# Interface mutations in a minibinder against a Bacillota racemase

An arginine projects from a loop of the target, an aspartate/glutamate racemase family protein from Bacillota, beside a surface rich in phenylalanines. A three-helix minibinder of 69 residues is modeled across this site. All structures are computed, and every statement about binding is a prediction from the modeled interface rather than a measurement.

Target sequence: MNIRGGRTFYGQDIGILMMDTKFPRIPGDPGNAVTFDFPVCYKVVRDVFHGDRIPRDADGILLKAFCKAARELEKDGCRAITTCCGFLAGFQRELADAVDIPVFTTTLTLIPMIASMIGRKKQIGIFSERAQFMTDSLFEKSGWSSRDYNICVSDLPEQSEFNELIIYNHESGDPDKIRESIRQMTKEHMEKYPDTGAIVLECQNFAPFGDVIAKESGVPVFGLNQLIAFIEASLNYRKYDV

Starting binder: SEEIREFAYELVMEYLENNDNLDDDDRYAAGIFLLEMIVFFPDATREELREYFERQVEFYRRVKERRRR

Structure prediction before any mutation:
Amino acid sequence: MNIRGGRTFYGQDIGILMMDTKFPRIPGDPGNAVTFDFPVCYKVVRDVFHGDRIPRDADGILLKAFCKAARELEKDGCRAITTCCGFLAGFQRELADAVDIPVFTTTLTLIPMIASMIGRKKQIGIFSERAQFMTDSLFEKSGWSSRDYNICVSDLPEQSEFNELIIYNHESGDPDKIRESIRQMTKEHMEKYPDTGAIVLECQNFAPFGDVIAKESGVPVFGLNQLIAFIEASLNYRKYDV
Amino acid sequence: SEEIREFAYELVMEYLENNDNLDDDDRYAAGIFLLEMIVFFPDATREELREYFERQVEFYRRVKERRRR
């Protein structure tokens, strides 16, 4: 059989769109390649806020840059595209329209599926770095309405080590403080919402501490890494010998 | 919603113009706050946007000052 070319590099099916951030991403974060036991391809969108100016149509310019990056990932052979950028949840439809391969911008799209998998009286917990972002407008862009599902949201204190690191883009932080903050958030969530039957990690930077969330809550935890692995598996069916 | 989007931009530009010593990290943060207002609060009132933006700038500057120590 012949080997065949036609591209510059090979072997990755999942493309990941990235903002140009400086905060650390440890193993378990989707922005750290060692998190995955399959190849991924990152594309960093740079220069949106470079220099002294923020353009008047910054969101339009940002969207165009990410659509271009998505088309580059598709051209380079990616078969599905995701992102670590929470802002792109607001542009799910536009990004999906820009390419011919599947795009998934947020774990919030999992809510209807998870609701069908747990008891109807149970709640789905949404963990975000800032609960105020978990609005009906965002949920509707993710394909569902809060009127139709029993959800509850938890976040971290604004002065937590996590929020200072991720939200304010600091280059160093204390992972033990972050781990303990996330454990405490999870404990408080389960005390306030004891009927939580599953947890969705809207903020993907919680993923390195997902073991703490799973242990403290005792329920399934669905982050972007779970969705990425699910999509990757659906693209790479193994041949079984008969 | 276009009117509110334009107000978010005006808030950010007023901040950038009224503060002479902003570094690249400060400008990046301001851009992020703009995107947050546009993406997460498209139906907010002007007062709600101003309160959000002013609180985020205050928190950002406090955190930045503390971590320089």

Mutations always refer to the binder. Each candidate is built from and compared with the working design, the best found so far.

## 1. p.Phe33Tyr/p.Glu36Lys/p.Tyr60Phe

Binder Phe33 and Tyr60 rest against target Tyr168, while Glu36 pairs with target Arg130 and touches Phe133. Predicted binding is essentially unchanged, and the starting design stays. Lys36 pairs with target Glu129 instead, which may compensate for the lost salt bridge.

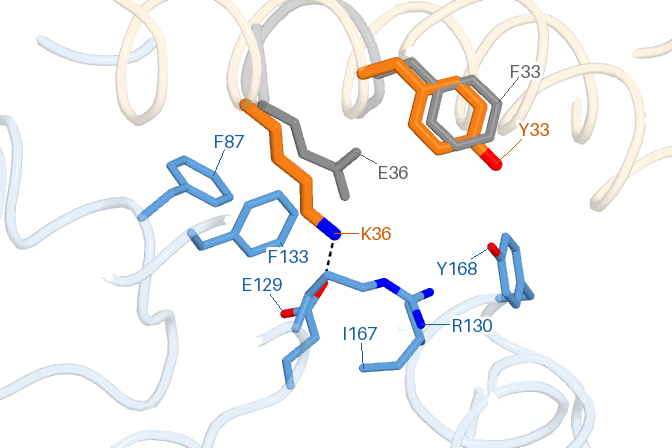
Mutations p.Glu36Lys/p.Phe33Tyr, with old side chains gray, new ones orange, and target residues, including Glu129, Arg130 and Tyr168, blue. Throughout, dashed lines are the polar contacts of just the one model drawn; the text counts only contacts that most of the models share.

## 2. p.Arg5Leu/p.Phe40Tyr/p.Gln56Tyr

Binder Arg5 pairs with target Asp59, Phe40 lies against target Phe87, Phe133 and Leu138, and Gln56 hydrogen-bonds to target Arg130. The candidate ranks worse. Tyr40 keeps its neighbors and adds hydrogen bonds, but losing the polar links at positions 5 and 56 may outweigh these.

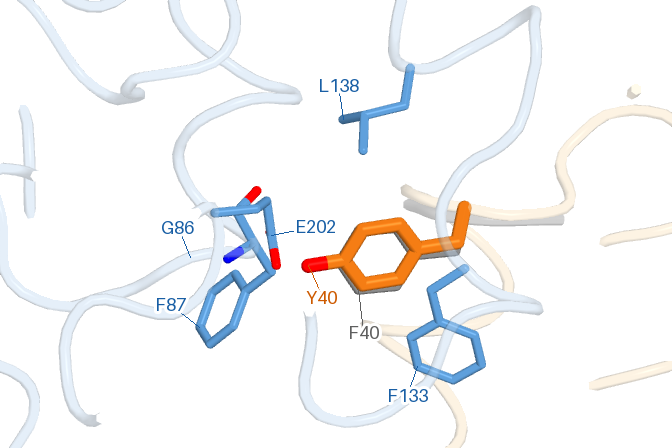
Mutation p.Phe40Tyr with target Phe87, Phe133 and Leu138.

## 3. p.Leu35Trp/p.Glu36Thr/p.Phe41Leu

Binder Leu35 sits among target Phe49, Asp59, Leu62 and Phe87; Glu36 pairs with target Arg130; and loop residue Phe41 covers target Gln132 and Phe133. The calculation shows no clear preference, so the working design stands. Trp35 and Leu41 keep the same partners, suggesting tolerance for other hydrophobic shapes, while Thr36 gives up the salt bridge.

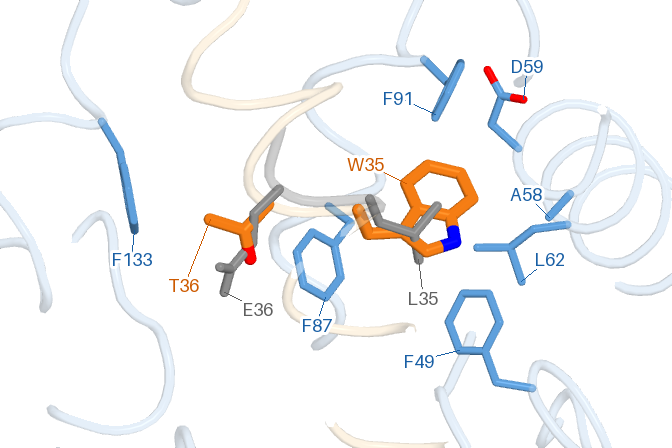
Mutations p.Leu35Trp/p.Glu36Thr with target Phe49, Leu62, Phe87 and Phe133.

## 4. p.Tyr9Gln/p.Gly31Tyr/p.Gln56Leu

Binder Tyr9 lies along target Pro55 and Arg56, Gly31 grazes target Phe49 and Ile54, and Gln56 hydrogen-bonds to target Arg130. Predicted binding is greatly reduced. Tyr31 gains packing, but Gln9 leaves Pro55 and Leu56 has no lasting partner. Either loss, or the bulk of Tyr31, could be responsible.

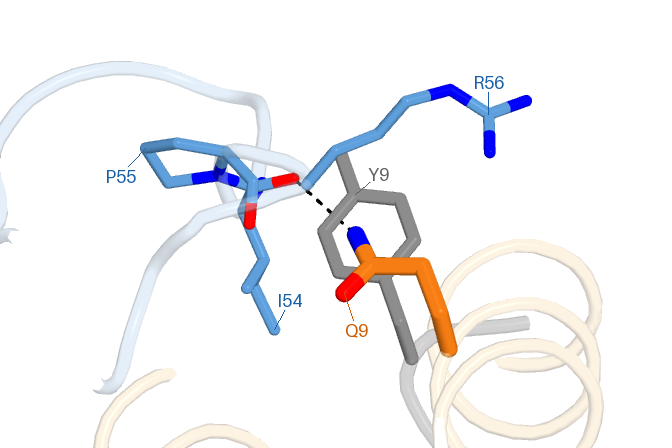
Mutation p.Tyr9Gln with target Ile54, Pro55 and Arg56.

## 5. p.Arg5Tyr/p.Tyr9Glu/p.Phe40Met

Binder Arg5 and Tyr9 engage target Asp59, Pro55 and Arg56, while Phe40 meets target Phe87, Phe133 and Leu138. This is a poorer predicted binder. Tyr5 trades a salt bridge for a hydrogen bond, Glu9 loses Pro55, and Met40 loses Leu138, so the cost may be shared.

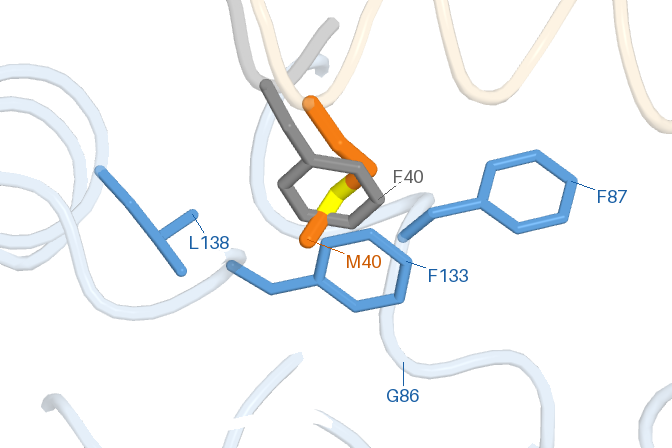
Mutation p.Phe40Met with target Phe87, Phe133 and Leu138.

## 6. p.Glu6Gln/p.Ile32Met/p.Phe40Trp

Binder Glu6 pairs with target Arg56, Ile32 skims target Met19 and Phe49, and Phe40 occupies the patch around target Phe87. The combination is expected to hurt. Met32 packs against Met19 and Trp40 reaches target Gly86, but Gln6 offers Arg56 no countercharge. Extra bulk apparently does not make up for that.

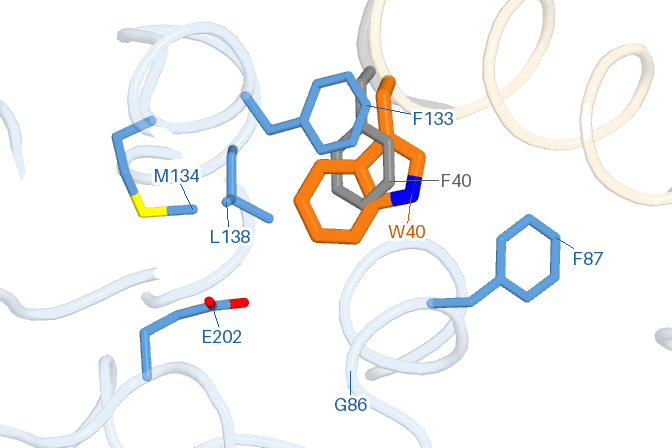
Mutation p.Phe40Trp with target Gly86, Phe87, Phe133 and Leu138.

## 7. p.Ala30Val/p.Arg67Tyr

Binder Ala30 scarcely reaches target Ile54; Arg67 pairs with target Glu161 and Glu164 and contacts His170 and Ser172. The candidate ranks about level and is not kept. Val30 settles against Ile54 and Tyr67 hydrogen-bonds to Glu164, perhaps balancing the lost salt bridges.

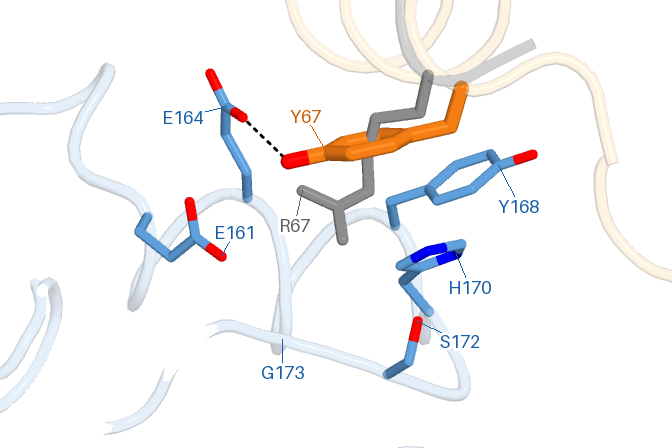
Mutation p.Arg67Tyr with target Glu161, Glu164 and His170.

## 8. p.Arg27Ala/p.Glu36Asp/p.Val63Met

Binder Arg27 hydrogen-bonds to the backbone of target Gly51, Glu36 pairs with target Arg130, and Val63 touches target Glu164, Tyr168 and His170. The calculation disfavors this set. Asp36 preserves the salt bridge, whereas Ala27 loses the hydrogen bond and Met63 retains only Tyr168, making these two plausible causes.

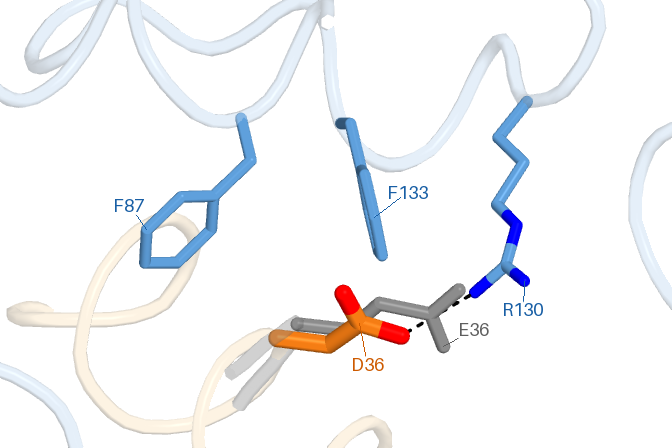
Mutation p.Glu36Asp with target Phe87, Arg130 and Phe133.

## 9. p.Gly31His/p.Gln56Glu/p.Phe59Asn

Binder Gly31, in helix 2, only brushes target Phe49 and Ile54. In helix 3, Gln56 hydrogen-bonds to target Arg130 and Phe59 leans on target Glu158. Predicted binding is improved, and the candidate becomes the working design.

His31 fits against target Phe49, Ile54 and Pro55. Glu56 forms a salt bridge with Arg130 despite the nearby negative charge of Glu158, to which Asn59 now hydrogen-bonds. Filling a gap and matching a polar surface probably both contribute, although no mutation is isolated.

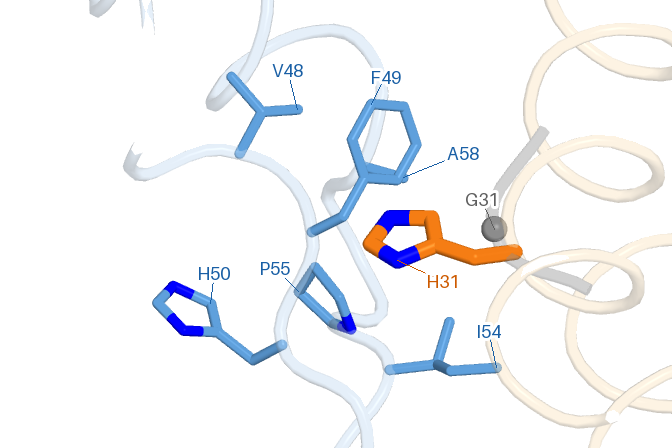
Mutation p.Gly31His with target Phe49, Ile54 and Pro55.

## 10. p.Arg27Ala/p.Arg55Phe/p.Glu56Asp

Binder Arg27 rests on target Gly51, Arg55 grazes target Glu158, and Glu56 pairs with target Arg130. The candidate ranks far worse. Asp56 keeps the salt bridge, Phe55 meets Glu158, Ala27 largely disengages, and binder His31 loses target Pro55. Replacing a cation beside two acidic groups may be costly, but the contacts do not fully explain so large a drop.

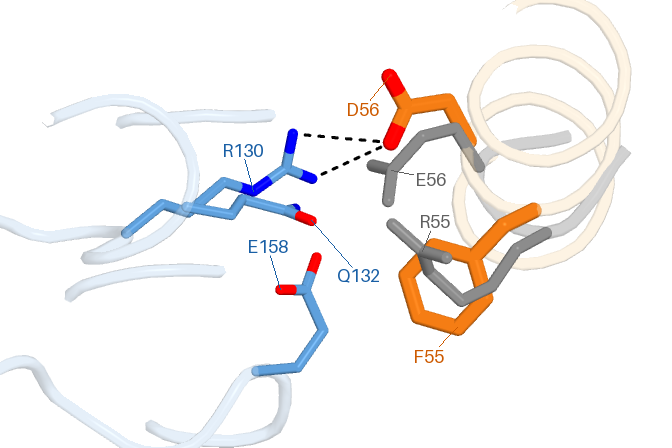
Mutations p.Glu56Asp/p.Arg55Phe with target Arg130, Gln132 and Glu158.

## 11. p.Ile38Leu/p.Val39Ile

Near the end of binder helix 2, Ile38 touches target Asp59, and Val39 touches target Phe87 and Phe91. The pair is favored by the calculation and joins the working design. Both positions keep their partners, Ile39 also reaches Asp59, and binder Arg5 gains a salt bridge to target Asp57. The reshaped aliphatic side chains likely fit more closely.

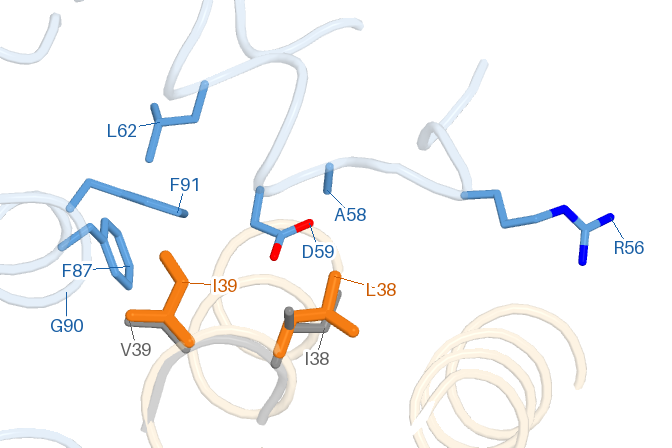
Mutations p.Val39Ile/p.Ile38Leu with target Asp59, Phe87 and Phe91.

## 12. p.Arg27Tyr/p.Ile32Met/p.Tyr52Phe

Binder Arg27 contacts target Gly51, Ile32 meets target Phe49 and Phe87, and Tyr52 covers target Gln132 and Phe133. Predicted binding stays about the same, and nothing is carried forward. Tyr27 shifts to target Asp52, Met32 adds target Met19, and Phe52 keeps both partners, suggesting that the hydroxyl there is dispensable.

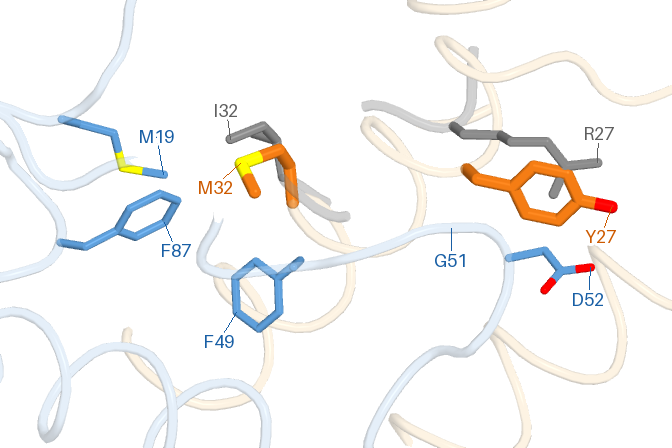
Mutations p.Ile32Met/p.Arg27Tyr with target Met19, Phe49 and Asp52.

## 13. p.Tyr9Trp/p.Pro42Leu

Binder Tyr9 hydrogen-bonds to the backbone of target Ile54 and lies along Pro55 and Arg56; Pro42 skims target Ser137. The result is a poorer predicted binder. Trp9 keeps the hydrogen bond but loses Pro55, and binder Arg5 loses target Asp57. The larger ring may sit less well, or removing proline may loosen the binder loop.

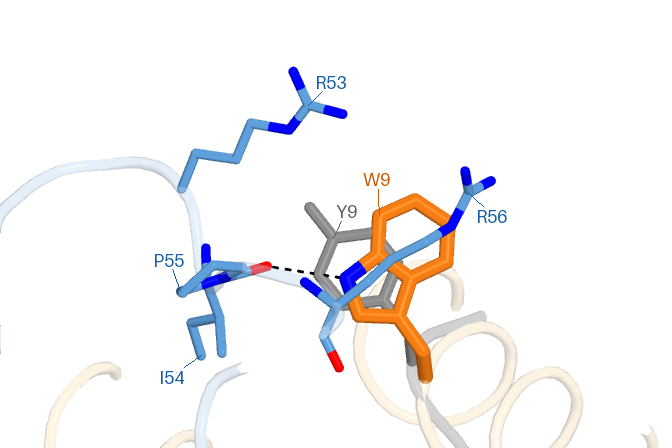
Mutation p.Tyr9Trp with target Ile54, Pro55 and Arg56.

## 14. p.Arg27His/p.Val63Ser

Binder Arg27 touches target Gly51, and Val63 lies against target Glu164 and Tyr168. The ranking hardly moves, leaving the working design in place. His27 makes only glancing contact, possibly offset by Ser63, which keeps both neighbors and hydrogen-bonds to Glu164.

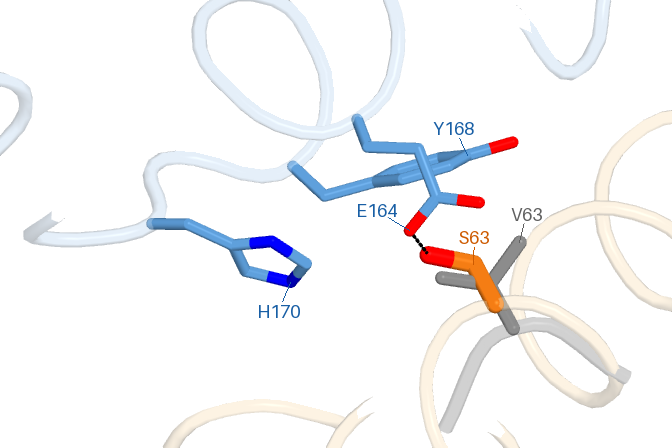
Mutation p.Val63Ser with target Glu164, Tyr168 and His170.

## 15. p.Leu16Ser/p.Leu35Lys/p.Glu36Asp

Binder Leu16 covers target Ile54; Leu35 nestles among target Phe49, Ala58, Asp59, Leu62 and Phe87; and Glu36 contacts target Arg130, Phe87 and Phe133. These mutations are expected to hurt severely. Ser16 nearly leaves Ile54, Lys35 loses Phe49, Ala58 and Asp59, and Asp36 keeps its salt bridge but loses Phe87. Reduced packing and a charge in largely hydrophobic surroundings are the likely reasons.

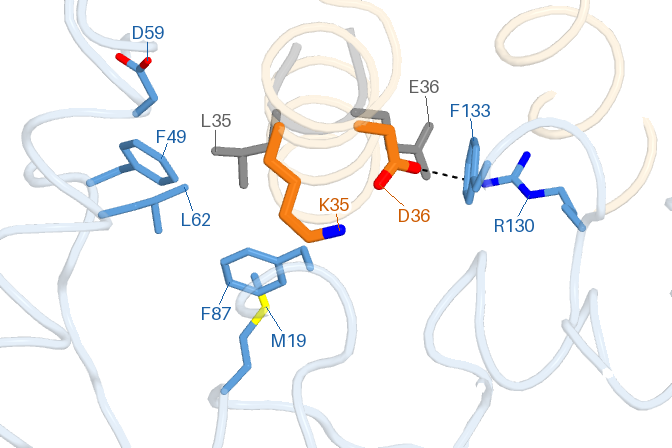
Mutations p.Leu35Lys/p.Glu36Asp with target Phe49, Leu62, Phe87 and Arg130.

## 16. p.Arg5Ser/p.Glu56His

Binder Arg5 forms salt bridges with target Asp57 and Asp59, as Glu56 does with target Arg130. Predicted binding is reduced. Ser5 finds no stable partner, and His56 hydrogen-bonds to target Gln132 and Glu158 instead. The loss of charge pairing at either site could account for the decline.

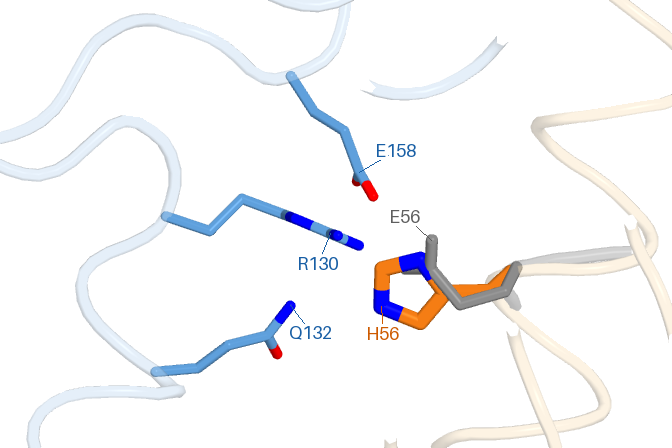
Mutation p.Glu56His with target Arg130, Gln132 and Glu158.

## The final design and what the target wants

Candidate 11 is the best overall. It carries p.Gly31His/p.Ile38Leu/p.Val39Ile/p.Gln56Glu/p.Phe59Asn and is a far better predicted binder than the start, with a confidently modeled interface.

Final binder: SEEIREFAYELVMEYLENNDNLDDDDRYAAHIFLLEMLIFFPDATREELREYFEREVENYRRVKERRRR

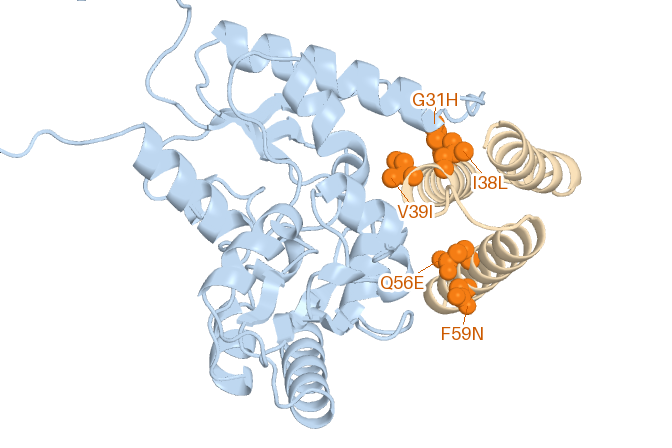
The final complex, with the target pale blue, the binder pale orange, and side chains that differ from the start as orange spheres.

Because mutations come in groups, preferences at single positions are inferred. The predictions favor a hydrophobic face on binder helix 2, with Leu35, Leu38, Ile39 and Phe40 over the target surface around Phe87, and His31 against target Phe49, Ile54 and Pro55. On helix 1, they favor Tyr9 and Leu16 along the same target loop, with Arg5 and Glu6 opposite complementary charges. On helix 3, they favor Glu56 facing target Arg130 and polar Asn59 facing target Glu158.

Binder positions 27, 36, 63 and 67 tolerate some substitutions, so not every hydrogen bond or salt bridge appears essential. The predictions disfavor combinations that put lysine at 35 or alanine at 27, replace Tyr9 or Phe40, shorten Glu56, or remove the charge at 5, 6 or 56.